# Mutating a minibinder against a MurR/RpiR family regulator

The target was a MurR/RpiR family transcriptional regulator from Bacillaceae, possibly a single domain of it. Its binding site combined a β-sheet edge with the surrounding helices and loops.

Target sequence: MSKPLFNIPYNTFERLSDTERYLLTYIHDHLDEIATMSIVTLSERAAVSTATVVRLMKKIGFKGYTSFKYKLEQDKQMIDKEGSLSDIGNEIKQALQKNEEEVRRTIQLQSIGQIEDAVQKMHDAKKIYIFARGFSQMIAKEMAVKLQVLDKTCEMHDDPNIIRIKSQKMHHDTDLAIFISLNGETKELVEACQNLSIRQVTTITLTTK

The binder had 72 residues, forming one strand and two helices.

Starting binder: MDKKKKKNKHVVFSAPPGKKFKIFAVKLFELLLSLLEKIGKKNKKKKKKKNKKEYKKFLKKLKEELIFFLNF

Modelled complex:
């Protein structure tokens, strides 16, 4: 289990062939042994061609298998140095790893249907409004920029008065509201969400509750 | 598109509390935007051909890839 492999973007992952996905899974499951494997040995044990190994490495951002092994060894040395510092240092590192694993599991628990539904709603909307307060403002701003890169018409709002005004003017048949609420208790976001629900405006909500 | 899905106006994602919320939100939206980009590109081609059967096959494949990615 390696952090670089878990950070593979979905766009990269979806471009992998079935054989390349199998090989990626094999490498992940045998990560401890990879440092000692030549490309020929890996090819034989995973039952793939060496060309497949090279193609996978290039697709996930390496010049070849040797470059991948170097990065893997570099990451291992970094982990070993941190692990030898102190018991407190190890406890902090383990807590960070638990947080990442819990996030991954929580995403896995999300219904595929919910993800498909949200994407379809974002695709179908003529205009997208993103409402967020507090720490969620940075996430909302980044999302708005990325939506504009995809040629979506969108606005991001974090002012309570503007959120209220916009929620009263949105159109039920063309508009989408996205709420990002850390606590789910921000009064102006709850009020706006209730107003939009009554008006039958499509919403996507990300919240703790 | 399924008529039941068109009538469902609201989607709620339940995120973990605290510091993990930001990590969850970023990863979830990256996935949503990646899928949105793919659907947008396919729909431009579909407008030219208007082939609903091919579009449904594309969505099924995308769903299968998503399931595999989330379980890896």
């Amino acid at each position: 289990m390696s952090k670089p492999l878990f950070n593979i973007p979905y766009n990269t992952f979806e471009r992998l062939s079935d054989t390349e996905r199998y090989l990626l899974t094999y490498i992940h499951d045998h990560l401890d042994e990879i440092a000692t494997m030549s490309i020929v040995t890996l090819s034989e044990r995973a039952a793939v061609s060496t060309a497949t190994v090279v193609r996978l490495m290039k697709k996930i951002g390496f010049k070849g298998y040797t470059s991948f092994k170097y990065k893997l060894e570099q990451d291992k040395q970094m982990i070993d140095k941190e692990g030898s510092l102190s018991d407190i240092g190890n406890e902090i590192k383990q807590a960070l790893q638990k947080n990442e694993e819990e996030v991954r599991r929580t995403i896995q628990l999300q219904s595929i249907g919910q993800i498909e539904d949200a994407v379809q709603k974002m695709h179908d909307a003529k205009k997208i409004y993103i409402f967020a307060r507090g720490f969620s403002q940075m996430i909302a701003k980044e999302m708005a920029v990325k939506l504009q890169v995809l040629d979506k018409t969108c606005e991001m709002h974090d002012d309570p008065n503007i959120i209220r005004i916009k929620s009263q003017k949105m159109h039920h048949d063309t508009d989408l509201a996205i709420f990002i609420s850390l606590n789910g208790e921000t009064k102006e976001l709850v009020e706006a969400c209730q107003n939009l629900s009554i008006r039958q405006v499509t919403t996507i909500t990300l919240t703790t509750k | 598109m399924d008529k039941k899905k068109k009538k469902n106006k609201h989607v709620v994602f339940s995120a973990p509390p605290g510091k993990k919320f930001k990590i969850f939100a970023v990863k979830l939206f990256e996935l949503l935007l990646s899928l949105l980009e793919k659907i947008g590109k396919k729909n431009k081609k579909k407008k030219k051909k208007k082939n609903k059967k091919e579009y449904k096959k594309f969505l099924k494949k995308l769903k299968e890839e998503l399931i595999f990615f989330l379980n890896f």

All structures and outcomes here were predictions, with no measured affinities behind them. Each trial was made on the best design so far, called the current lead, and compared with it. Mutated positions always belong to the binder.

## The second helix and the strand-to-helix turn

Trial 1 made N71A near the binder's C-terminus, where the asparagine only grazed target Q108. The score was essentially unchanged, and the starting design remained the current lead. Alanine grazed the same residue, while binder L70 picked up target I107. The amide probably contributed little in this pose.

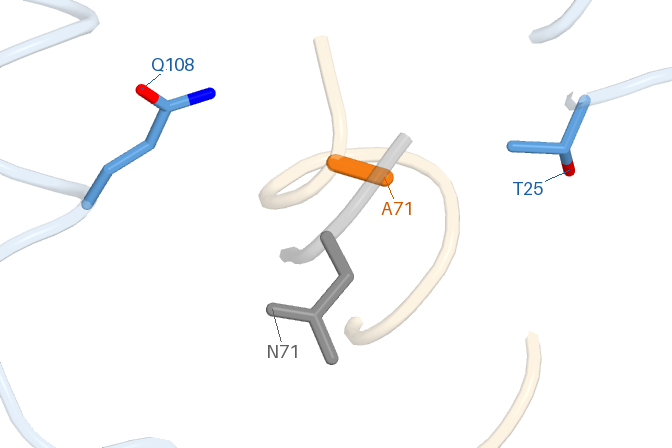
N71A is shown beside target T25 and Q108, with the old side chain gray, the new one orange and target residues blue. Here and below, any dashes link polar atoms that lie close in one sampled model; the discussion ignores those that don't recur across predictions.

Trial 2 combined S14E/K20T. On the strand, S14 had a backbone hydrogen bond to target Q110. In the first helix, K20 lay against target N99, E102 and V103, forming a salt bridge with E102. The pair was superior by the score and became the current lead.

Binder E14 kept the backbone bond and reached target K209, while T20 hydrogen-bonded to target E102 and touched T106. The pose shifted, and binder A15 gained a backbone bond with target K209. Longer strand pairing and a compact polar residue at position 20 may have helped, but neither mutation was tested alone.

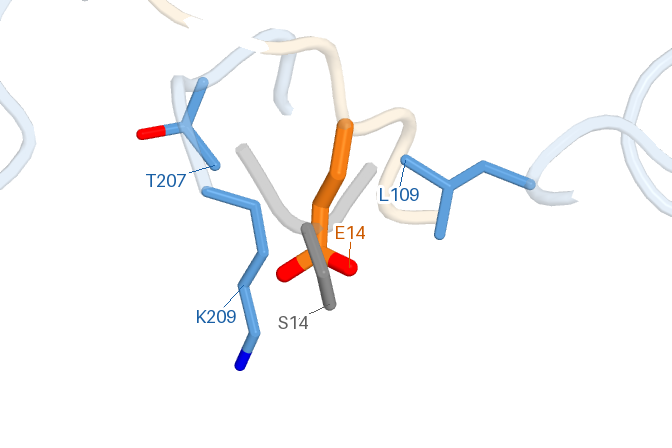
S14E is shown with target L109, T207 and K209.

Trial 3 introduced E65I in the second helix, where the glutamate rested on target F13. It scored level with the current lead and was not kept. Isoleucine contacted target Y10 as well as F13, so the aromatic patch apparently accepted a hydrocarbon side chain without rewarding it.

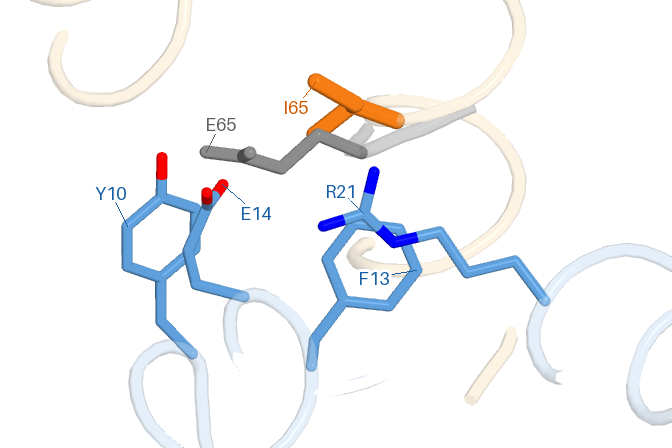
E65I appears among target Y10, F13, E14 and R21.

## The helical faces and the paired strand

Trial 4 made F24T/I67Q, one mutation in each helix. F24 had leaned on target Q110, and I67 on target H28. By the score, the result was inferior. In a shifted pose, the threonine met target T106 and the glutamine met target I112, while binder A15 lost its bond with target K209. Giving up hydrophobic bulk at either position could have unsettled the fit.

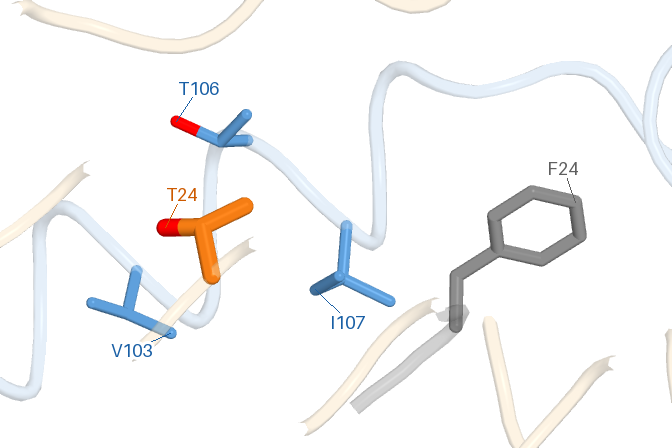
F24T is shown near target V103, T106 and I107, with the old binder laid onto the new pose.

Trial 5 tested F13Y/L31N. Binder F13 sat among target Q114, I115, A118, I204 and L206, its backbone paired with T205 and T207. Binder L31, in the first helix, also touched target I115. This variant was far inferior by the score. It could not be placed reliably on the target, so its contacts were unknown. Both mutations brought polar groups to a largely hydrophobic patch, where shedding their water would probably be costly.

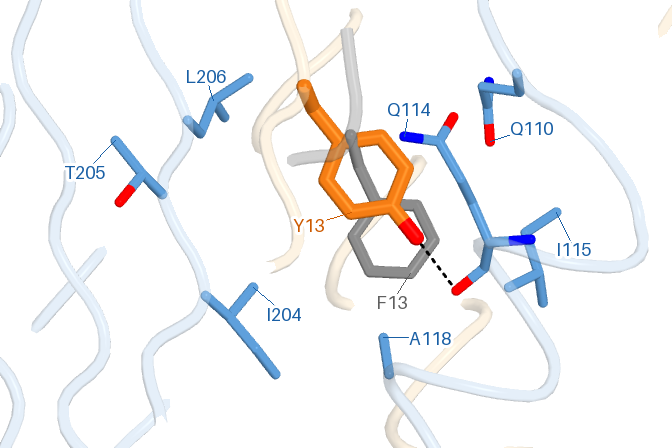
F13Y is drawn with target residues including Q114, I115, A118, I204 and L206.

Trial 6 put L36F at the end of the first helix, where leucine contacted target M122, H123, L150 and K152. The score barely moved, and the current lead stood. Phenylalanine kept those neighbors, adding target L147 and a backbone bond to H123, while binder F21 lost target I180. There seemed to be room for a ring but no net benefit.

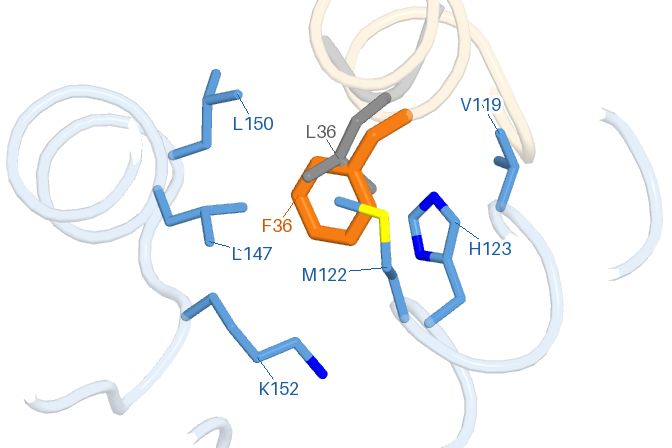
L36F is shown with target V119, M122, H123, L147, L150 and K152.

Trial 7 made E65R, replacing the glutamate that lay against target F13. It proved far inferior by the score. Arginine hydrogen-bonded to target H28 in an altered pose, and binder T20 lost its bond to target E102 and its contact with T106. Since isoleucine had been tolerated, the likelier problem was the long, positive side chain rather than loss of the acid.

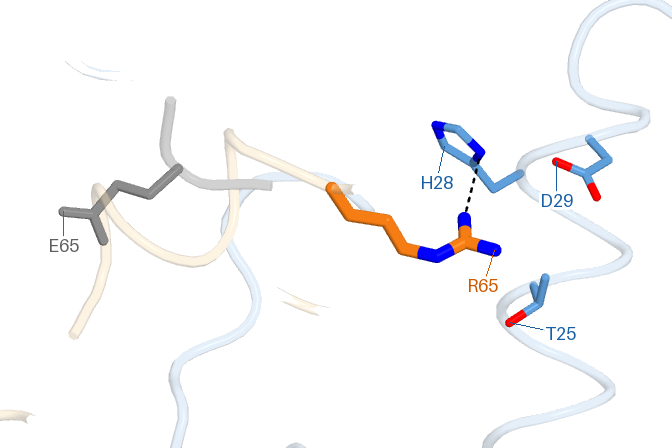
E65R appears near target T25, H28 and D29, with the old binder overlaid on the new pose.

Trial 8 changed the strand with V11H. Valine touched target Q114, D117 and K121, and its backbone paired with T203 and T205. The score rated the mutant inferior. Histidine preserved the pairing but traded target Q114 for I204, and binder N8, K9 and E14 lost hydrogen bonds to the target. A compact, β-branched residue probably seated the strand better.

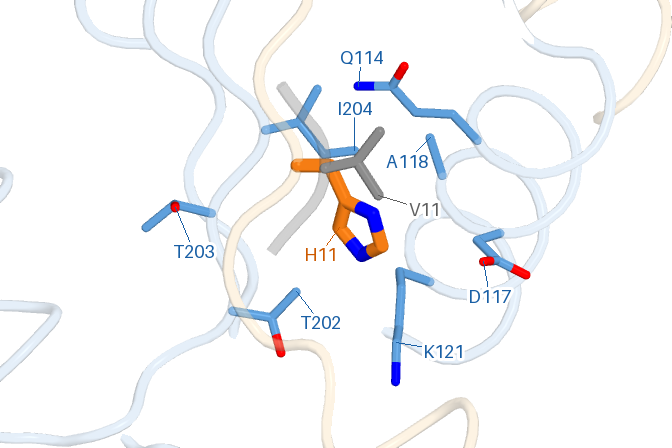
V11H is shown with target residues including Q114, D117, K121 and I204.

## Along the second helix

Trial 9 made Y55F. The tyrosine lay against target Q110, S111, I112 and I115 and hydrogen-bonded to the backbone of Q110 and S111. The mutant was superior by the score and became the current lead, now carrying S14E/K20T/Y55F.

Phenylalanine retained the packing without those hydrogen bonds, and nearby binder F58 gained contact with target Q110. A partly buried hydroxyl must repay the cost of leaving water, and this one may not have done so.

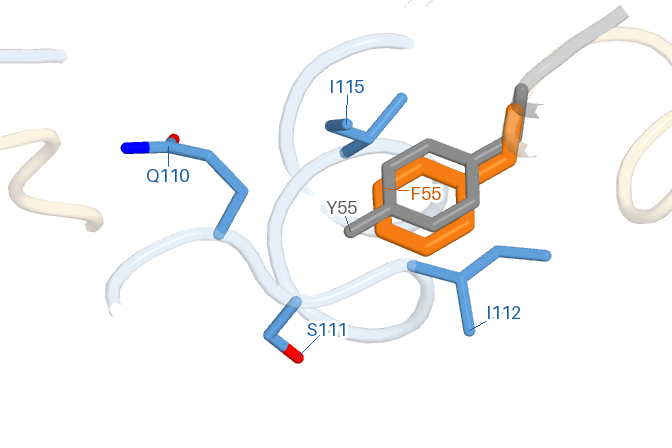
Y55F is drawn against target Q110, S111, I112 and I115.

Trial 10 repeated N71A in different surroundings. N71 now hydrogen-bonded to target H28 and N99, and its backbone paired with target L5. The result was about a tie, so asparagine stayed. Alanine kept only the backbone pairing, while binder K63 and F68 gained target T25 and T12, respectively. Either those contacts compensated or the amide's bonds were worth little.

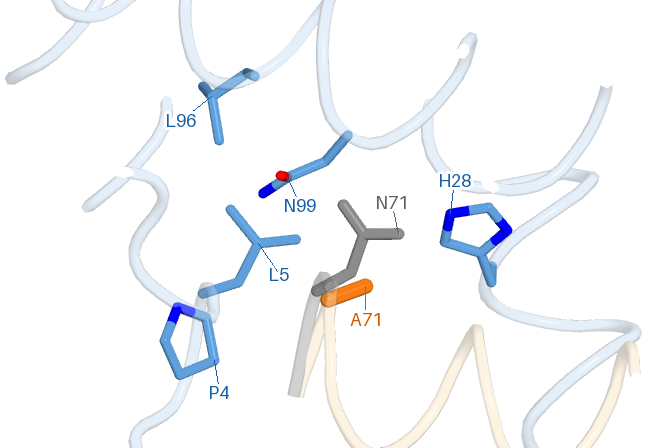
N71A is shown with target P4, L5, H28, L96 and N99.

Trial 11 combined K19R/L70F. K19, in the first helix, merely brushed target Y10, while L70 rested on target N99 and bonded to it through the backbone. The combination came out inferior by the score. Arginine found no lasting partner, and phenylalanine spread across target N99, E102 and V103. The ring may have suited that partly polar surface poorly, though this trial could not separate the mutations.

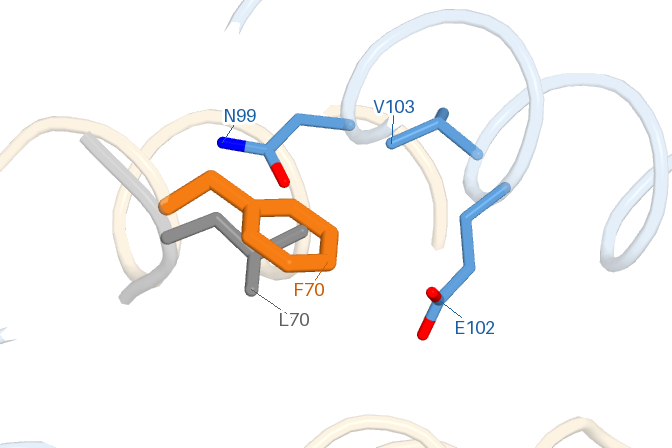
L70F appears beside target N99, E102 and V103.

## The turn and the hydrophobic center

Trial 12 made P16F/L62F. P16, in the turn after the strand, touched target E102 and T106, and L62 in the second helix touched target I107. The score placed this design far below the current lead. Binder F16 reached target E102, R105 and K209, and F62 covered target T106 and I107. However, binder F58 and L59 lost target Q110, and binder L66 lost target T106. The added bulk may have gained local contacts at the expense of the second helix's fit.

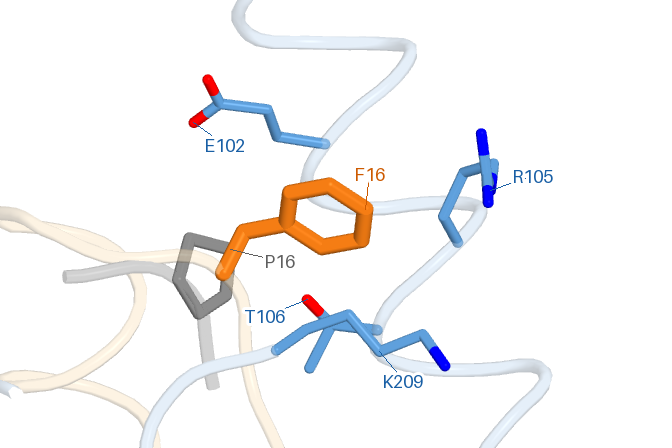
P16F is shown with target E102, R105, T106 and K209.

Trial 13 tested F13I/F24M. Binder F13 bridged the target's helix at Q114, I115 and A118 and its strand at I204 and L206, while binder F24 met target Q110. The pair was inferior by the score. Methionine kept that Q110 contact, and isoleucine kept the backbone pairing but packed only against target L206. Its shorter reach was a plausible cause, although F24M could have contributed.

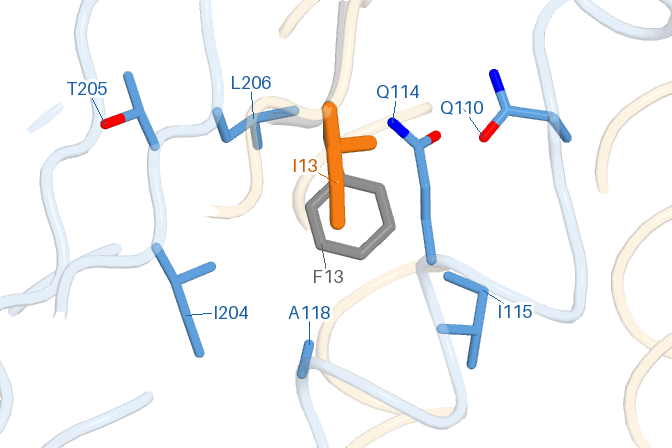
F13I is drawn with target residues including Q114, I115, A118, I204 and L206.

Trial 14 introduced F24S/L70T, replacing the residues that contacted target Q110 and N99, respectively. By the score it was inferior by a wide margin. Serine had no stable target contact, and threonine only skimmed target V103. The pose moved, separating binder L28 from target I115 and binder N51 from target E116. The small polar side chains probably left the helices less well supported.

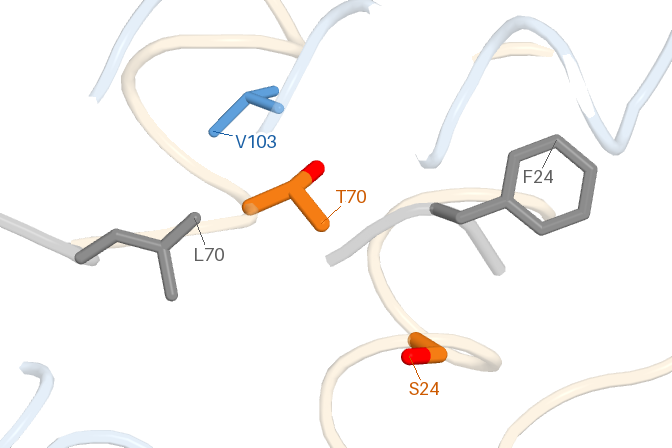
L70T and F24S are shown with target V103, the old binder superimposed on the new pose.

## The loops and helix ends

Trial 15 made K3R in the N-terminal tail, where lysine had no consistent contact with the target. The score stayed about the same, and the mutation was dropped. Arginine found no partner either, as might be expected for a like-charged swap away from the interface.

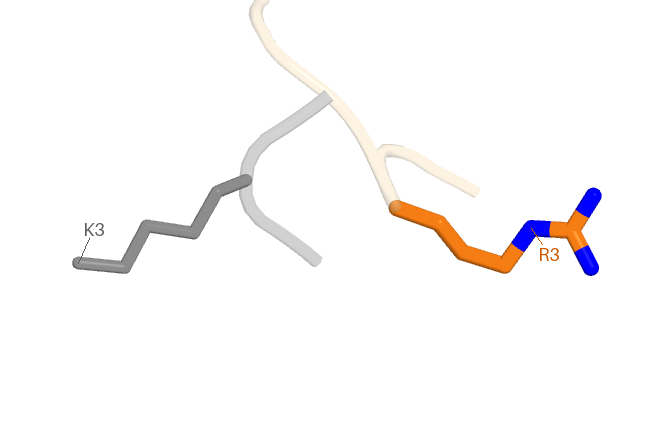
K3R is shown with the old binder laid onto the new pose and no target residue close enough to draw.

Trial 16 tested P16K at the proline lying against target E102 and T106. It was inferior by the score. Lysine formed a salt bridge with target E102, but the proline's packing disappeared and binder T20 lost target T106. Proline's rigid ring may have shaped the turn, which would also fit the P16F/L62F result.

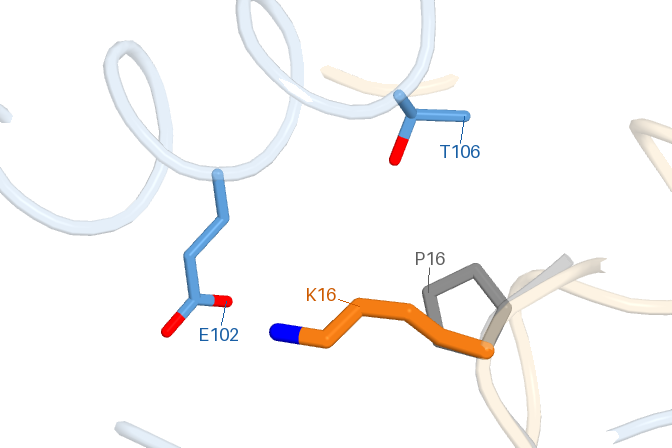
P16K appears next to target E102 and T106.

Trial 17 made L36N at the leucine touching target M122, H123, L150 and K152. No clear difference in score emerged, and leucine was retained. Asparagine kept only H123 of those neighbors and hydrogen-bonded to the backbone of target V119. Together with L36F, this suggested a position tolerant of both size and polarity.

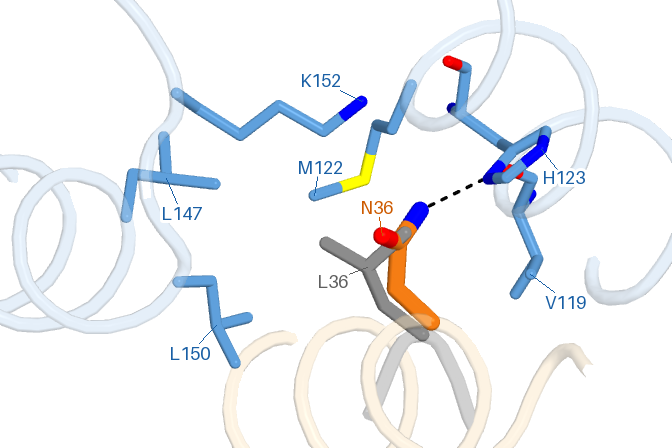
L36N is shown among target V119, M122, H123, L147, L150 and K152.

Trial 18 made L70F alone, at the leucine resting on target N99. The single mutant was inferior by the score. The ring again covered target N99, E102 and V103, and the backbone bond to N99 was again missing. L70F was therefore enough to account for trial 11, perhaps because the larger ring displaced the helix end.

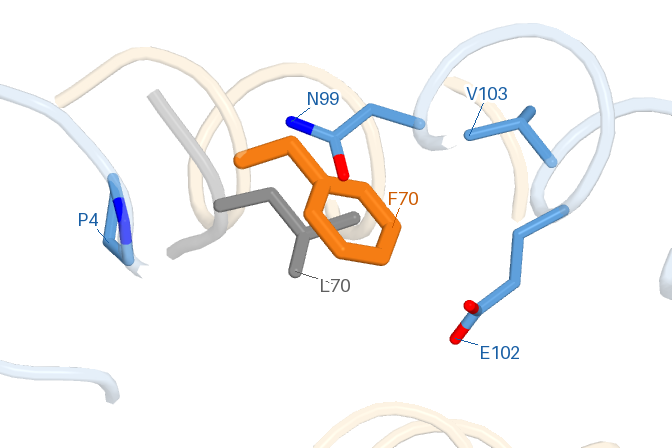
L70F is drawn with target P4, N99, E102 and V103.

## The whole interface

The best design overall was S14E/K20T/Y55F, from trial 9. It was superior to the start by the score, and its interface was predicted with confidence.

Final binder: MDKKKKKNKHVVFEAPPGKTFKIFAVKLFELLLSLLEKIGKKNKKKKKKKNKKEFKKFLKKLKEELIFFLNF

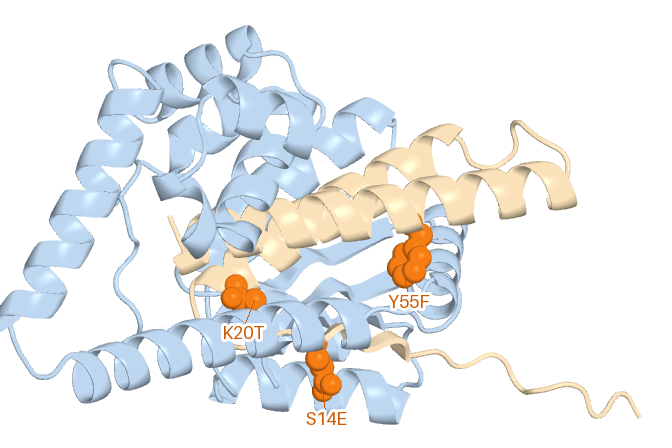
The final complex is shown with the target pale blue, the binder pale orange and the side chains that differ from the start as orange spheres.

The predictions favored a binder strand paired along target T203 to K209, with compact valine at binder position 11 and proline at 16. They also favored phenylalanine at 55, against target I112 and I115, and glutamate at 14 together with threonine at 20. Phenylalanines at binder positions 13 and 24 looked worth keeping, though that evidence came only from double mutants. Binder F21, F68 and F72 packed broadly in the model but were never varied.

Binder positions 3, 36 and 71 tolerated what was tried. The predictions argued against histidine at 11, lysine at 16, arginine at 65 and phenylalanine at 70, and less directly against polar replacements at 13, 24 and 31. Overall, they favored preserving the strand pairing and well-fitted hydrophobic packing over adding an isolated hydrogen bond, salt bridge or larger ring.